# Shaping an antibody Fv against a helix-turn-helix protein

A lysine sits on one helix of our target, a helix-turn-helix DNA binding domain protein, with three acidic side chains from the starting antibody's light chain (VL) gathered around its positive charge. The heavy chain (VH) covers the neighbouring helical surface, a mix of aromatic, aliphatic and polar residues.

Target sequence: MSNRYYEPYSTELAADYKVPVETVDDSIDSALTEAALEDGWNGIPDLSDKVWNRIGSDVENRVIAAAREVTEELVIA

Starting Fv: VH: EVQLVQSGAEVKKPGASVKVSCKASGYTIILYATHWVRQAPGQGLEWIGYIFLLVGSTTYARKFQGRVTMTADTSTSTVYMELSSLRSEDTAVYYCARSGSNDFLAIAYWGQGTLVTVSS VL: DVQVTQSPSSLSASVGDRVTITCRSSQSIIDSDGQSSLSWYLHKPGKAPQLLIYEASRRASGVPDRFSGSGSGTDFTLTISSLQPEDFATYYCQQSYGGVYTFGQGTKVEIK

Co-folded model of the target and the binder:
């Protein structure tokens, strides 16, 4: 599964938050996994837009945290 | 800080189209739905639809299906709403708005509005 | 589509009054998590609408505690416990059940 439906946005999100693309992909995968477990769905692709909005907010928080970690490494180095 | 800044007022003739822009800052338009809502003079608020890039979803109110198209340009952080086949009753202030962080079905952050006037 | 109807369409009140506005949906709007998909907004001419209440009873950030929401399913109420001068506005309820959004017709609260 090399082409995920969220792949077209991973590069733009990575650029927006100045993090590696893999960090964005990992954040999306983690948020989807947690949402599926909390809602009792085993990989069902028809999550509601309410759940997707929660995923979007969670992804944003994860990538912001990662961006802060990168910035702190550059300052220390 | 979340901000939505809309394009300026427009005057159109019946049968024309209008495209209103909504530039977002303080967040990414990919991760939150962007709604469009209008208010005609002397009338209440009317929901037009939303675009939600993360899901690849665009949903329009039944009244507007076939006449409205919502698009986005992530490189400029801008959402667009285009309404075609304009009529005088389409005269309204058009708002773009973002969904909430805590309740994703609420419409929490609003642009300043764009007056579209349709007159012959 | 789910419709919502507000009552009254308008009212006159004085500063300090308790104001109650009702909203009724055409069907139950309880979503899968047990919450009612009902929000309340304040709107003044020339300004953007302001979210007051979401999920029927939760206040949005920065909204004074004189605003409260109640109800579940089909019948909902916005209460302003002590009306302030800045509260003269039009109020809208809004349902979002099933991903389709519908506003009530509005309730205009005017100075007496």
């Amino acid at each position: 599964m090399s082409n995920r439906y969220y792949e077209p946005y991973s590069t733009e999100l990575a650029a927006d938050y100045k993090v590696p693309v893999e960090t964005v992909d990992d954040s999306i995968d983690s948020a989807l996994t947690e949402a599926a477990l909390e809602d009792g769905w085993n990989g069902i692709p028809d999550l509601s837009d309410k759940v997707w909005n929660r995923i979007g907010s969670d992804v944003e928080n994860r990538v912001i945290a990662a961006a802060r970690e990168v910035t702190e490494e550059l300052v220390i180095a | 800080e979340v901000q939505l800044v809309q394009s300026g007022a427009e005057v159109k003739k019946p049968g024309a189209s209008v495209k209103v822009s909504c530039k977002a800052s303080g967040y990414t338009i990919i991760l939150y739905a962007t709604h469009w809502v209008r208010q005609a003079p002397g009338q209440g608020l009317e929901w037009i639809g939303y675009i939600f890039l993360l899901v690849g979803s665009t949903t329009y109110a039944r009244k507007f299906q076939g006449r409205v198209t919502m698009t986005a340009d992530t490189s400029t952080s801008t959402v667009y709403m285009e309404l075609s086949s304009l009529r005088s009753e389409d005269t309204a202030v058009y708002y773009c708005a973002r969904s909430g962080s805590n309740d994703f079905l609420a419409i929490a952050y609003w642009g300043q509005g764009t007056l579209v006037t349709v007159s012959s | 589509d789910v419709q919502v109807t507000q009552s009254p369409s308008s009212l006159s009140a004085s500063v300090g009054d308790r104001v109650t506005i009702t909203c009724r949906s055409s069907q139950s709007i309880i979503d899968s998590d047990g919450q009612s998909s009902l929000s309340w907004y304040l709107h003044k001419p020339g300004k953007a609408p302001q979210l007051l209440i979401y999920e029927a009873s939760r206040r949005a950030s920065g909204v004074p505690d004189r605003f409260s929401g109640s109800g579940s399913g089909t019948d909902f109420t916005l209460t302003i416990s002590s009306l302030q001068p800045e509260d003269f506005a039009t109020y809208y309820c809004q349902q979002s059940y099933g991903g389709v959004y519908t506003f009530g017709q509005g309730t205009k609260v005017e100075i007496k």

Every structure and outcome here comes from computation, and none from measurement. Residues are numbered sequentially along each chain, rather than by an antibody scheme. Each mutant is built on and compared with the best design so far, the incumbent.

## 1. VH L53Y

VH L53Y, in CDR-H2, is predicted to weaken binding. The original leucine rests against target Tyr9. The mutant cannot be placed on the target with confidence, so crowding by the larger ring is only a possible explanation. Leucine stays.

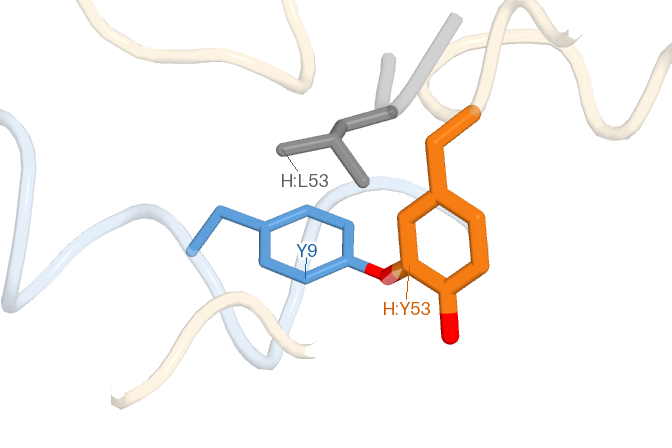
VH L53Y, with the old side chain in gray, the new one in orange and target Tyr9 in blue. Dashes in these pictures mark polar contacts in a single prediction; the description keeps to bonds found in a majority of the models.

## 2. VH L31Q

With VH L31Q, in CDR-H1, the modelled interface deteriorates. Leucine nestles among target Leu13, Gly56, Val59 and Glu60, spanning two helical stretches. The glutamine mutant has no reliable pose, but a polar amide plausibly suits this largely nonpolar patch less well.

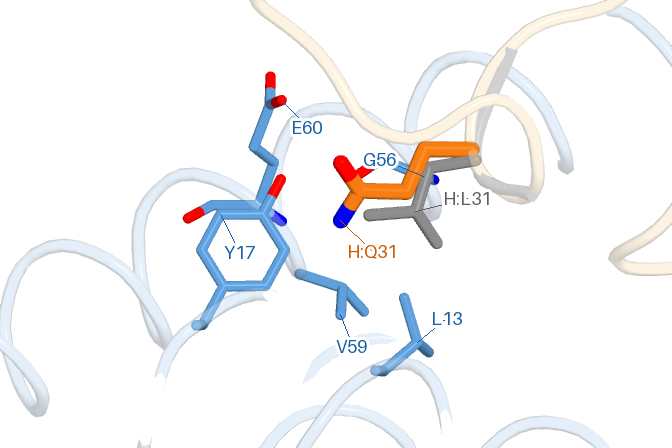
VH L31Q laid onto the earlier design's pose, with target Leu13, Tyr17, Gly56, Val59 and Glu60.

## 3. VH L54Y

The CDR-H2 mutation VH L54Y is predicted to be deleterious. Leucine only brushes target Tyr5, Trp52, Ile55 and Gly56, and the mutant's placement is uncertain. Such light contacts do not explain the loss, though there may be too little room for a ring.

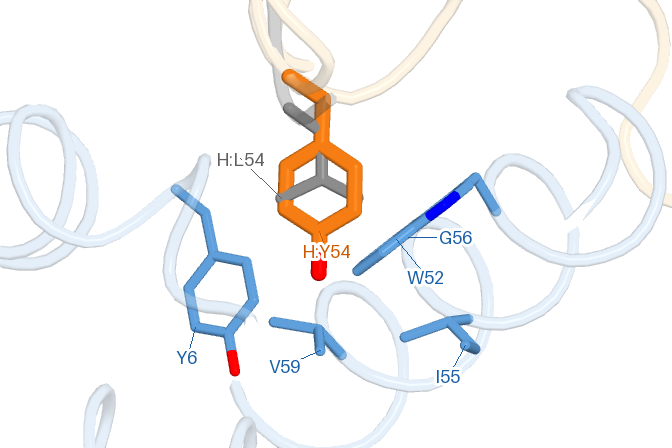
VH L54Y beside target Tyr6, Trp52, Ile55, Gly56 and Val59.

## 4. VH I30Q

Back in CDR-H1, VH I30Q is predicted to weaken binding. Isoleucine lies against target Tyr9, Glu12 and Leu13, while the glutamine mutant yields no trustworthy arrangement. This surface probably prefers a hydrocarbon partner. The starting design remains the incumbent.

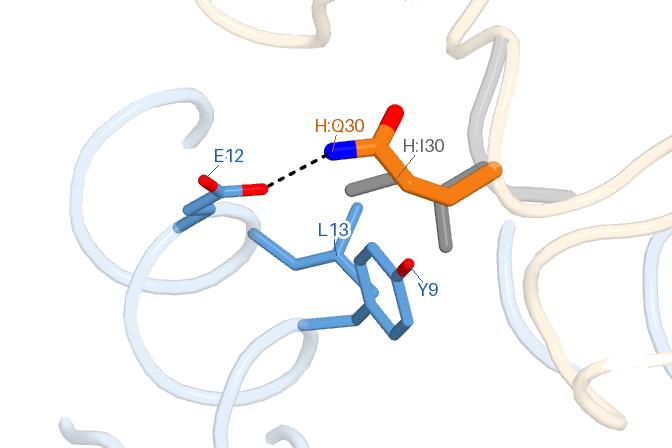
VH I30Q with target Tyr9, Glu12 and Leu13.

## 5. VH V55K

VH V55K, in CDR-H2, is predicted to strengthen binding and is carried forward. Valine simply leans on target Trp52. Lysine keeps that contact, adding a salt bridge to target Asp49 and a backbone hydrogen bond with target Tyr5. Its hydrocarbon stem seems suited to the indole, and its charged tip to the acid beyond.

Nearby, VH Leu54 gains a backbone hydrogen bond to target Tyr5 and contact with target Ile55, while framework VH Thr74 meets target Tyr9.

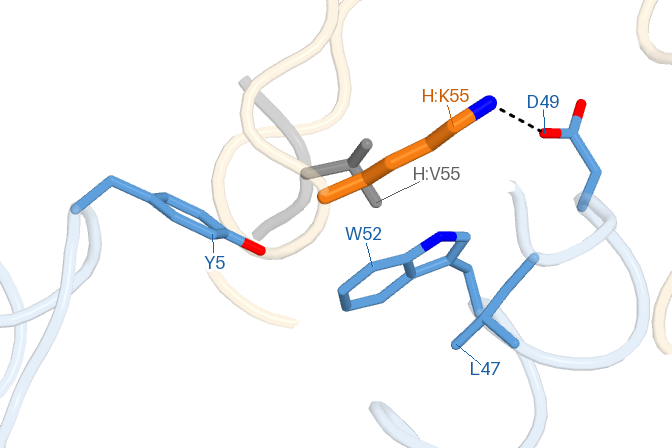
VH V55K among target Tyr5, Leu47, Asp49 and Trp52.

## 6. VH L31M

After VH L31M, the modelled interface deteriorates. Methionine retains leucine's contacts with target Gly56 and Glu60 but loses the hydrophobic pair, Leu13 and Val59. VH Leu54 also gives up its new contacts. Since both glutamine and methionine fall short, leucine's branched shape may matter as well as its nonpolar character.

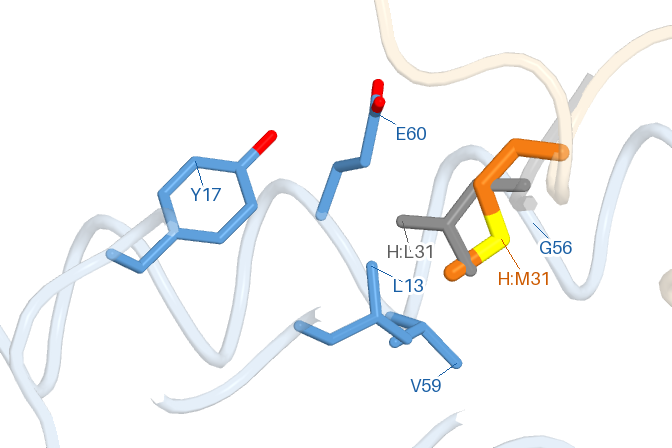
VH L31M with target Leu13, Tyr17, Gly56, Val59 and Glu60.

## 7. VH Y50L

VH Y50L, in CDR-H2, is predicted to be neutral. Tyrosine touches target Asp49 and hydrogen-bonds to it, whereas leucine has no hydroxyl and hardly reaches it. The bond may be dispensable because VH Lys55 already partners that acid. The incumbent stands.

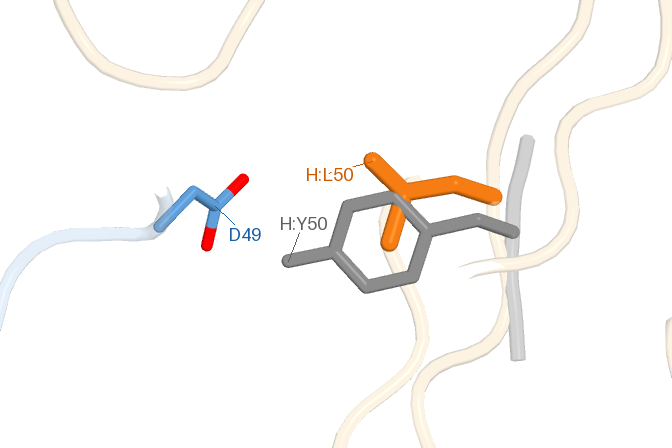
VH Y50L and target Asp49.

## 8. VH Y50S

VH Y50S leaves predicted binding essentially unchanged. Serine has a hydroxyl, but on a short side chain, and makes no lasting contact with the target. Two quite different replacements now suggest that tyrosine's bond to target Asp49 adds little. Neither is adopted.

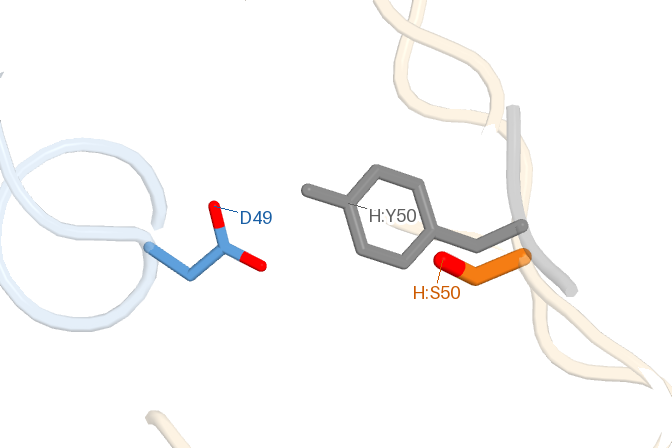
VH Y50S and target Asp49.

## 9. VH T28R

The CDR-H1 mutation VH T28R is predicted to be neutral and is not kept. Threonine contacts target Leu13; arginine also reaches Tyr17 and forms a salt bridge with Asp16.

Meanwhile, CDR-H3 gains backbone hydrogen bonds to target Asn53 and Arg54, but VH Phe104 loses its packing against target Lys50, Asn53 and Arg54. The gains and losses may cancel.

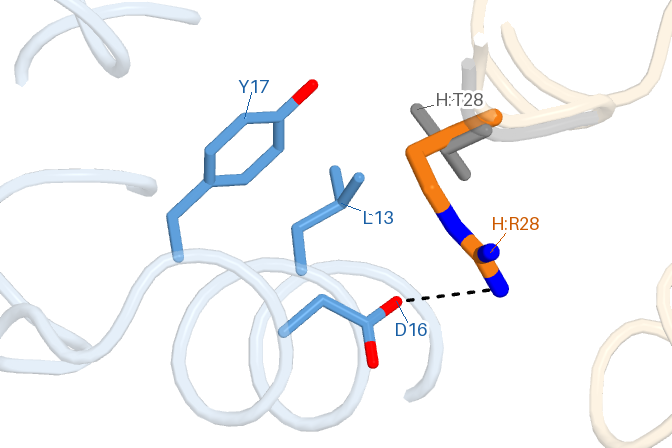
VH T28R alongside target Leu13, Asp16 and Tyr17.

## 10. VH N102G

With VH N102G, in CDR-H3, the modelled interface improves, giving a new incumbent. Asparagine has no persistent partner on the target, yet glycine makes backbone hydrogen bonds to target Asn53 and Ser57. Lacking a side chain, it probably lets the loop settle closer to the helix.

Its neighbours change partners too. VH Gly100 bonds to target Asn53, and VH Asp103 touches target Lys50 and forms a salt bridge with target Arg54. Some packing by VH Phe52 and VH Phe104 is lost.

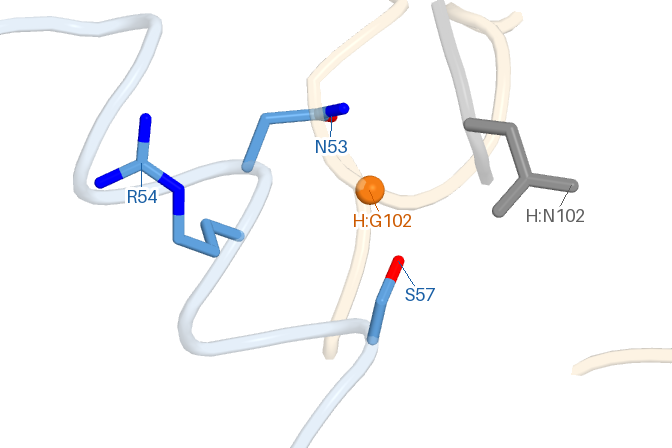
VH N102G with target Asn53, Arg54 and Ser57.

## 11. VH T28S

VH T28S is predicted to be beneficial and joins the incumbent. Threonine sits against target Leu13, while serine, one methyl group smaller, only skims target Leu13, Asp16 and Tyr17. Elsewhere, VH Thr74 gains packing against target Glu12. These small shifts do not clearly explain the improvement.

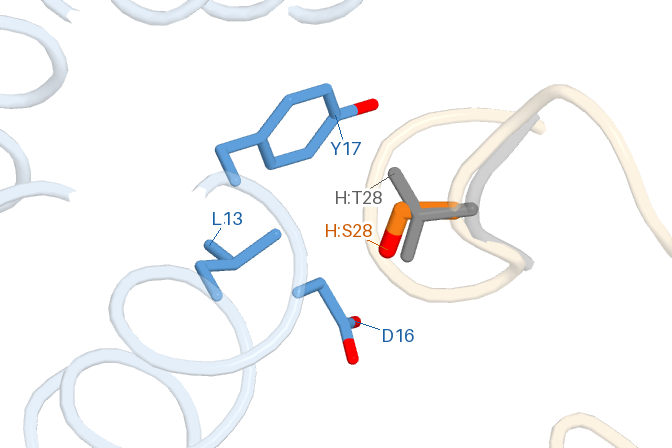
VH T28S alongside target Leu13, Asp16 and Tyr17.

## 12. VH K55L

VH K55L is predicted to weaken binding. Leucine still covers target Trp52 but cannot form the salt bridge to target Asp49, and VH Asp103 loses contact with target Lys50. Like the original valine, leucine offers packing without charge, which points to the ion pair as lysine's advantage.

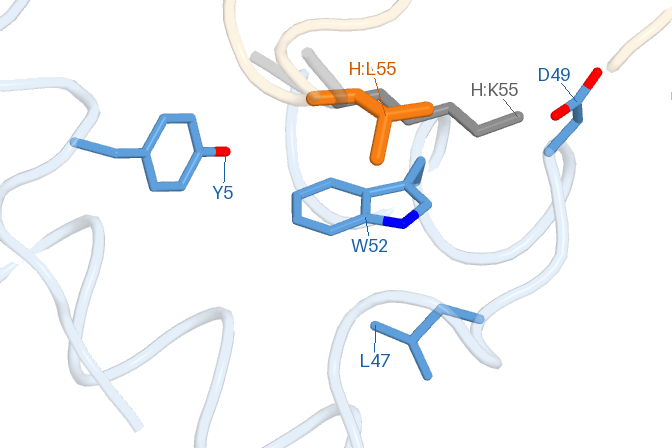
VH K55L among target Tyr5, Leu47, Asp49 and Trp52.

## 13. VH K55W

At the same position, VH K55W is predicted to be deleterious. Tryptophan spreads across target Tyr5, Leu32, Trp52 and Ile55 and hydrogen-bonds to the backbone of target Trp52. However, the salt bridge to target Asp49 disappears, and VH Leu54 loses its hold on target Tyr5 and Trp52. Broader packing apparently cannot compensate, so lysine stays.

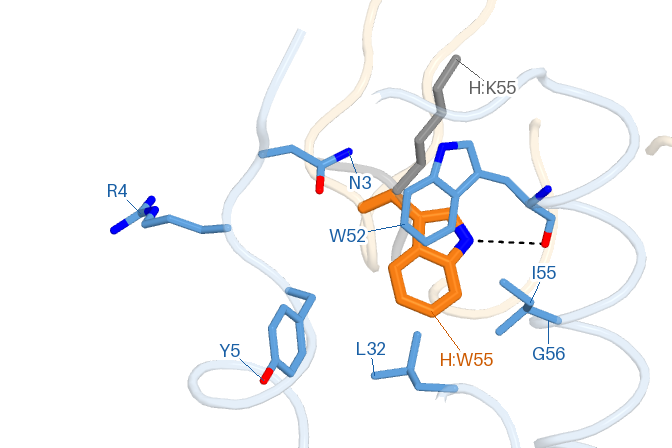
VH K55W with target residues including Tyr5, Leu32, Trp52 and Ile55.

## 14. VL D31Q

VL D31Q, in CDR-L1, makes little difference to predicted binding. Aspartate forms a salt bridge with target Lys50, whereas uncharged glutamine merely grazes target Ser48 and Lys50. VL Asp33 and VL Glu55 also pair with that lysine, which may cushion the loss. Aspartate is retained.

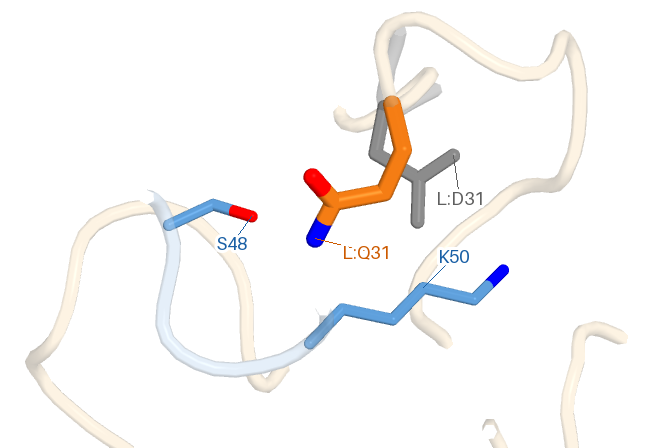
VL D31Q near target Ser48 and Lys50.

## 15. VH D103F

In CDR-H3, VH D103F is predicted to be neutral. Phenylalanine gives up aspartate's salt bridge to target Arg54 but lies against both that residue and target Lys50. Their long side chains offer surface for a ring, so packing may stand in for charge pairing. The incumbent is unchanged.

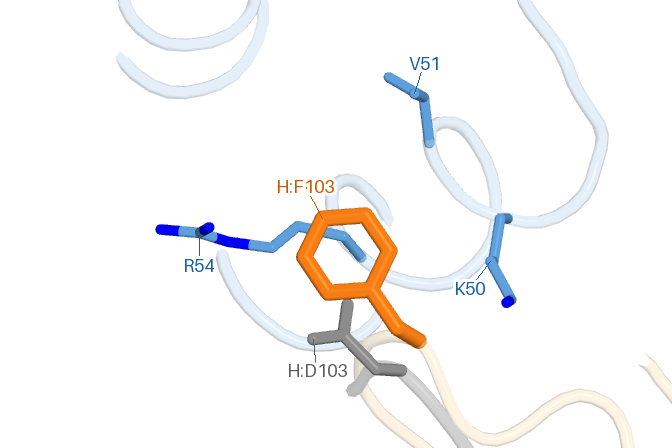
VH D103F with target Lys50, Val51 and Arg54.

## 16. VH G56W

VH G56W, in CDR-H2, is predicted to strengthen binding, and the mutant becomes the incumbent. Glycine scarcely reaches target Ile44. Tryptophan settles against target Pro8, Tyr9 and Ile44, whose nonpolar surfaces are natural partners for an indole. The gain likely comes from covering this patch while preserving existing contacts, something tryptophan at VH position 55 does not manage.

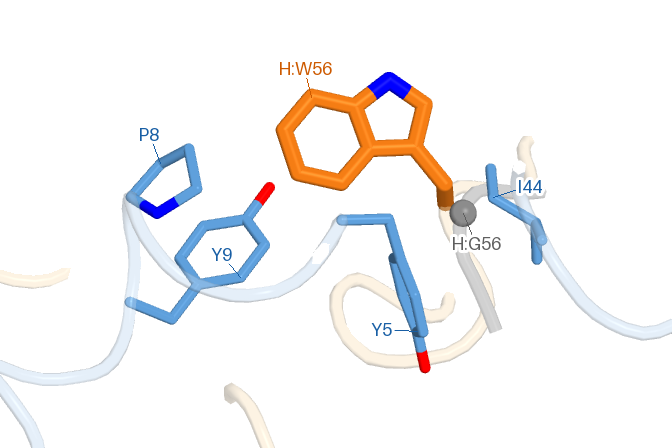
VH G56W beside target Tyr5, Pro8, Tyr9 and Ile44.

## 17. VH F104V

With VH F104V, in CDR-H3, the modelled interface holds roughly steady, and phenylalanine stays. Both residues make a backbone hydrogen bond to target Asn53, so the ring appears to contribute little in this version of the loop. VH Tyr32 gains a hydrogen bond to target Ser57, while VH Asp103 loses its packing against target Lys50.

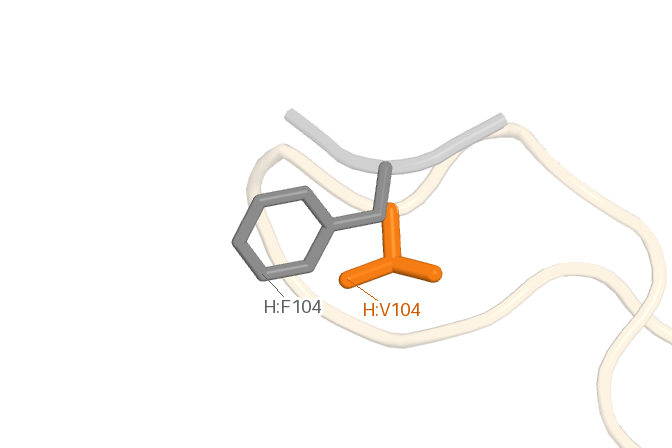
VH F104V, with no target residue close enough to be drawn.

## 18. VH D103L

VH D103L is predicted to be neutral and is not carried forward. Aspartate touches target Lys50 and pairs with target Arg54; leucine keeps no stable target contact. This puts the phenylalanine mutant in a different light: compensating packing may be unnecessary, because the position itself seems to contribute little.

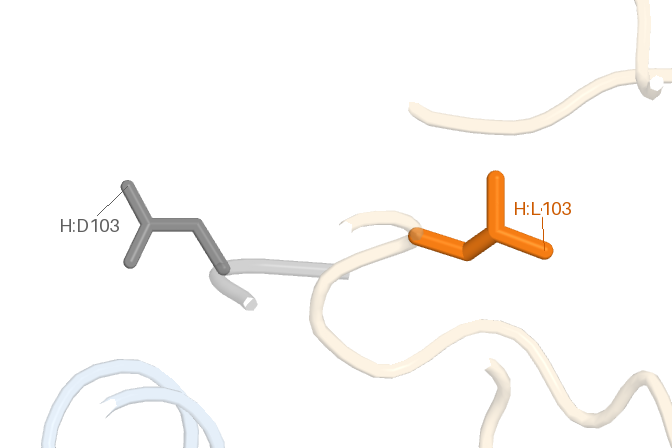
VH D103L, with the old binder laid onto the new pose and no target residue near enough to be drawn.

## The final design and what the target wants

The best design is VH T28S+V55K+G56W+N102G, with VL unchanged. Its modelled interface is confidently placed and far better than the starting one.

Final Fv: VH: EVQLVQSGAEVKKPGASVKVSCKASGYSIILYATHWVRQAPGQGLEWIGYIFLLKWSTTYARKFQGRVTMTADTSTSTVYMELSSLRSEDTAVYYCARSGSGDFLAIAYWGQGTLVTVSS VL: DVQVTQSPSSLSASVGDRVTITCRSSQSIIDSDGQSSLSWYLHKPGKAPQLLIYEASRRASGVPDRFSGSGSGTDFTLTISSLQPEDFATYYCQQSYGGVYTFGQGTKVEIK

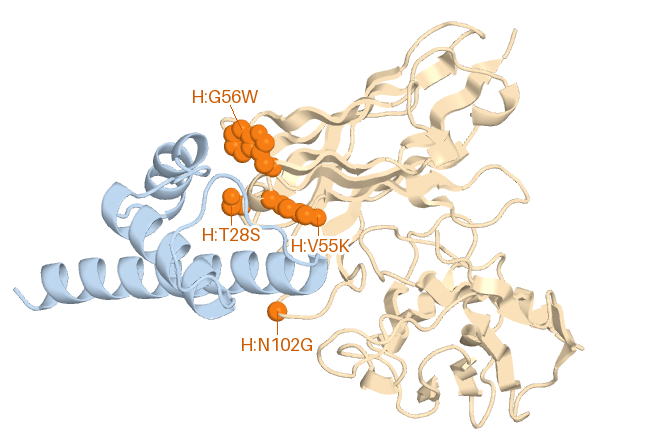
The whole final complex, with the target in pale blue, the binder in pale orange and side chains that differ from the start as orange spheres.

The predictions favor branched, nonpolar side chains at VH 30, 31, 53 and 54, facing target Tyr9, Leu13, Trp52 and Val59. Beside these, they favor lysine at VH 55, to engage both target Trp52 and Asp49, and tryptophan at VH 56, to cover target Pro8, Tyr9 and Ile44. Small residues fare best at two positions: serine at VH 28, and glycine at VH 102, where the loop makes backbone bonds to target Asn53, Arg54 and Ser57.

VH 50, 103 and 104 tolerate the replacements tried, as does VL 31 when two other acids remain to meet target Lys50. The predictions argue against glutamine at VH 30 or 31, methionine at VH 31, tyrosine at VH 53 or 54, and trading the charge at VH 55 for hydrophobic bulk.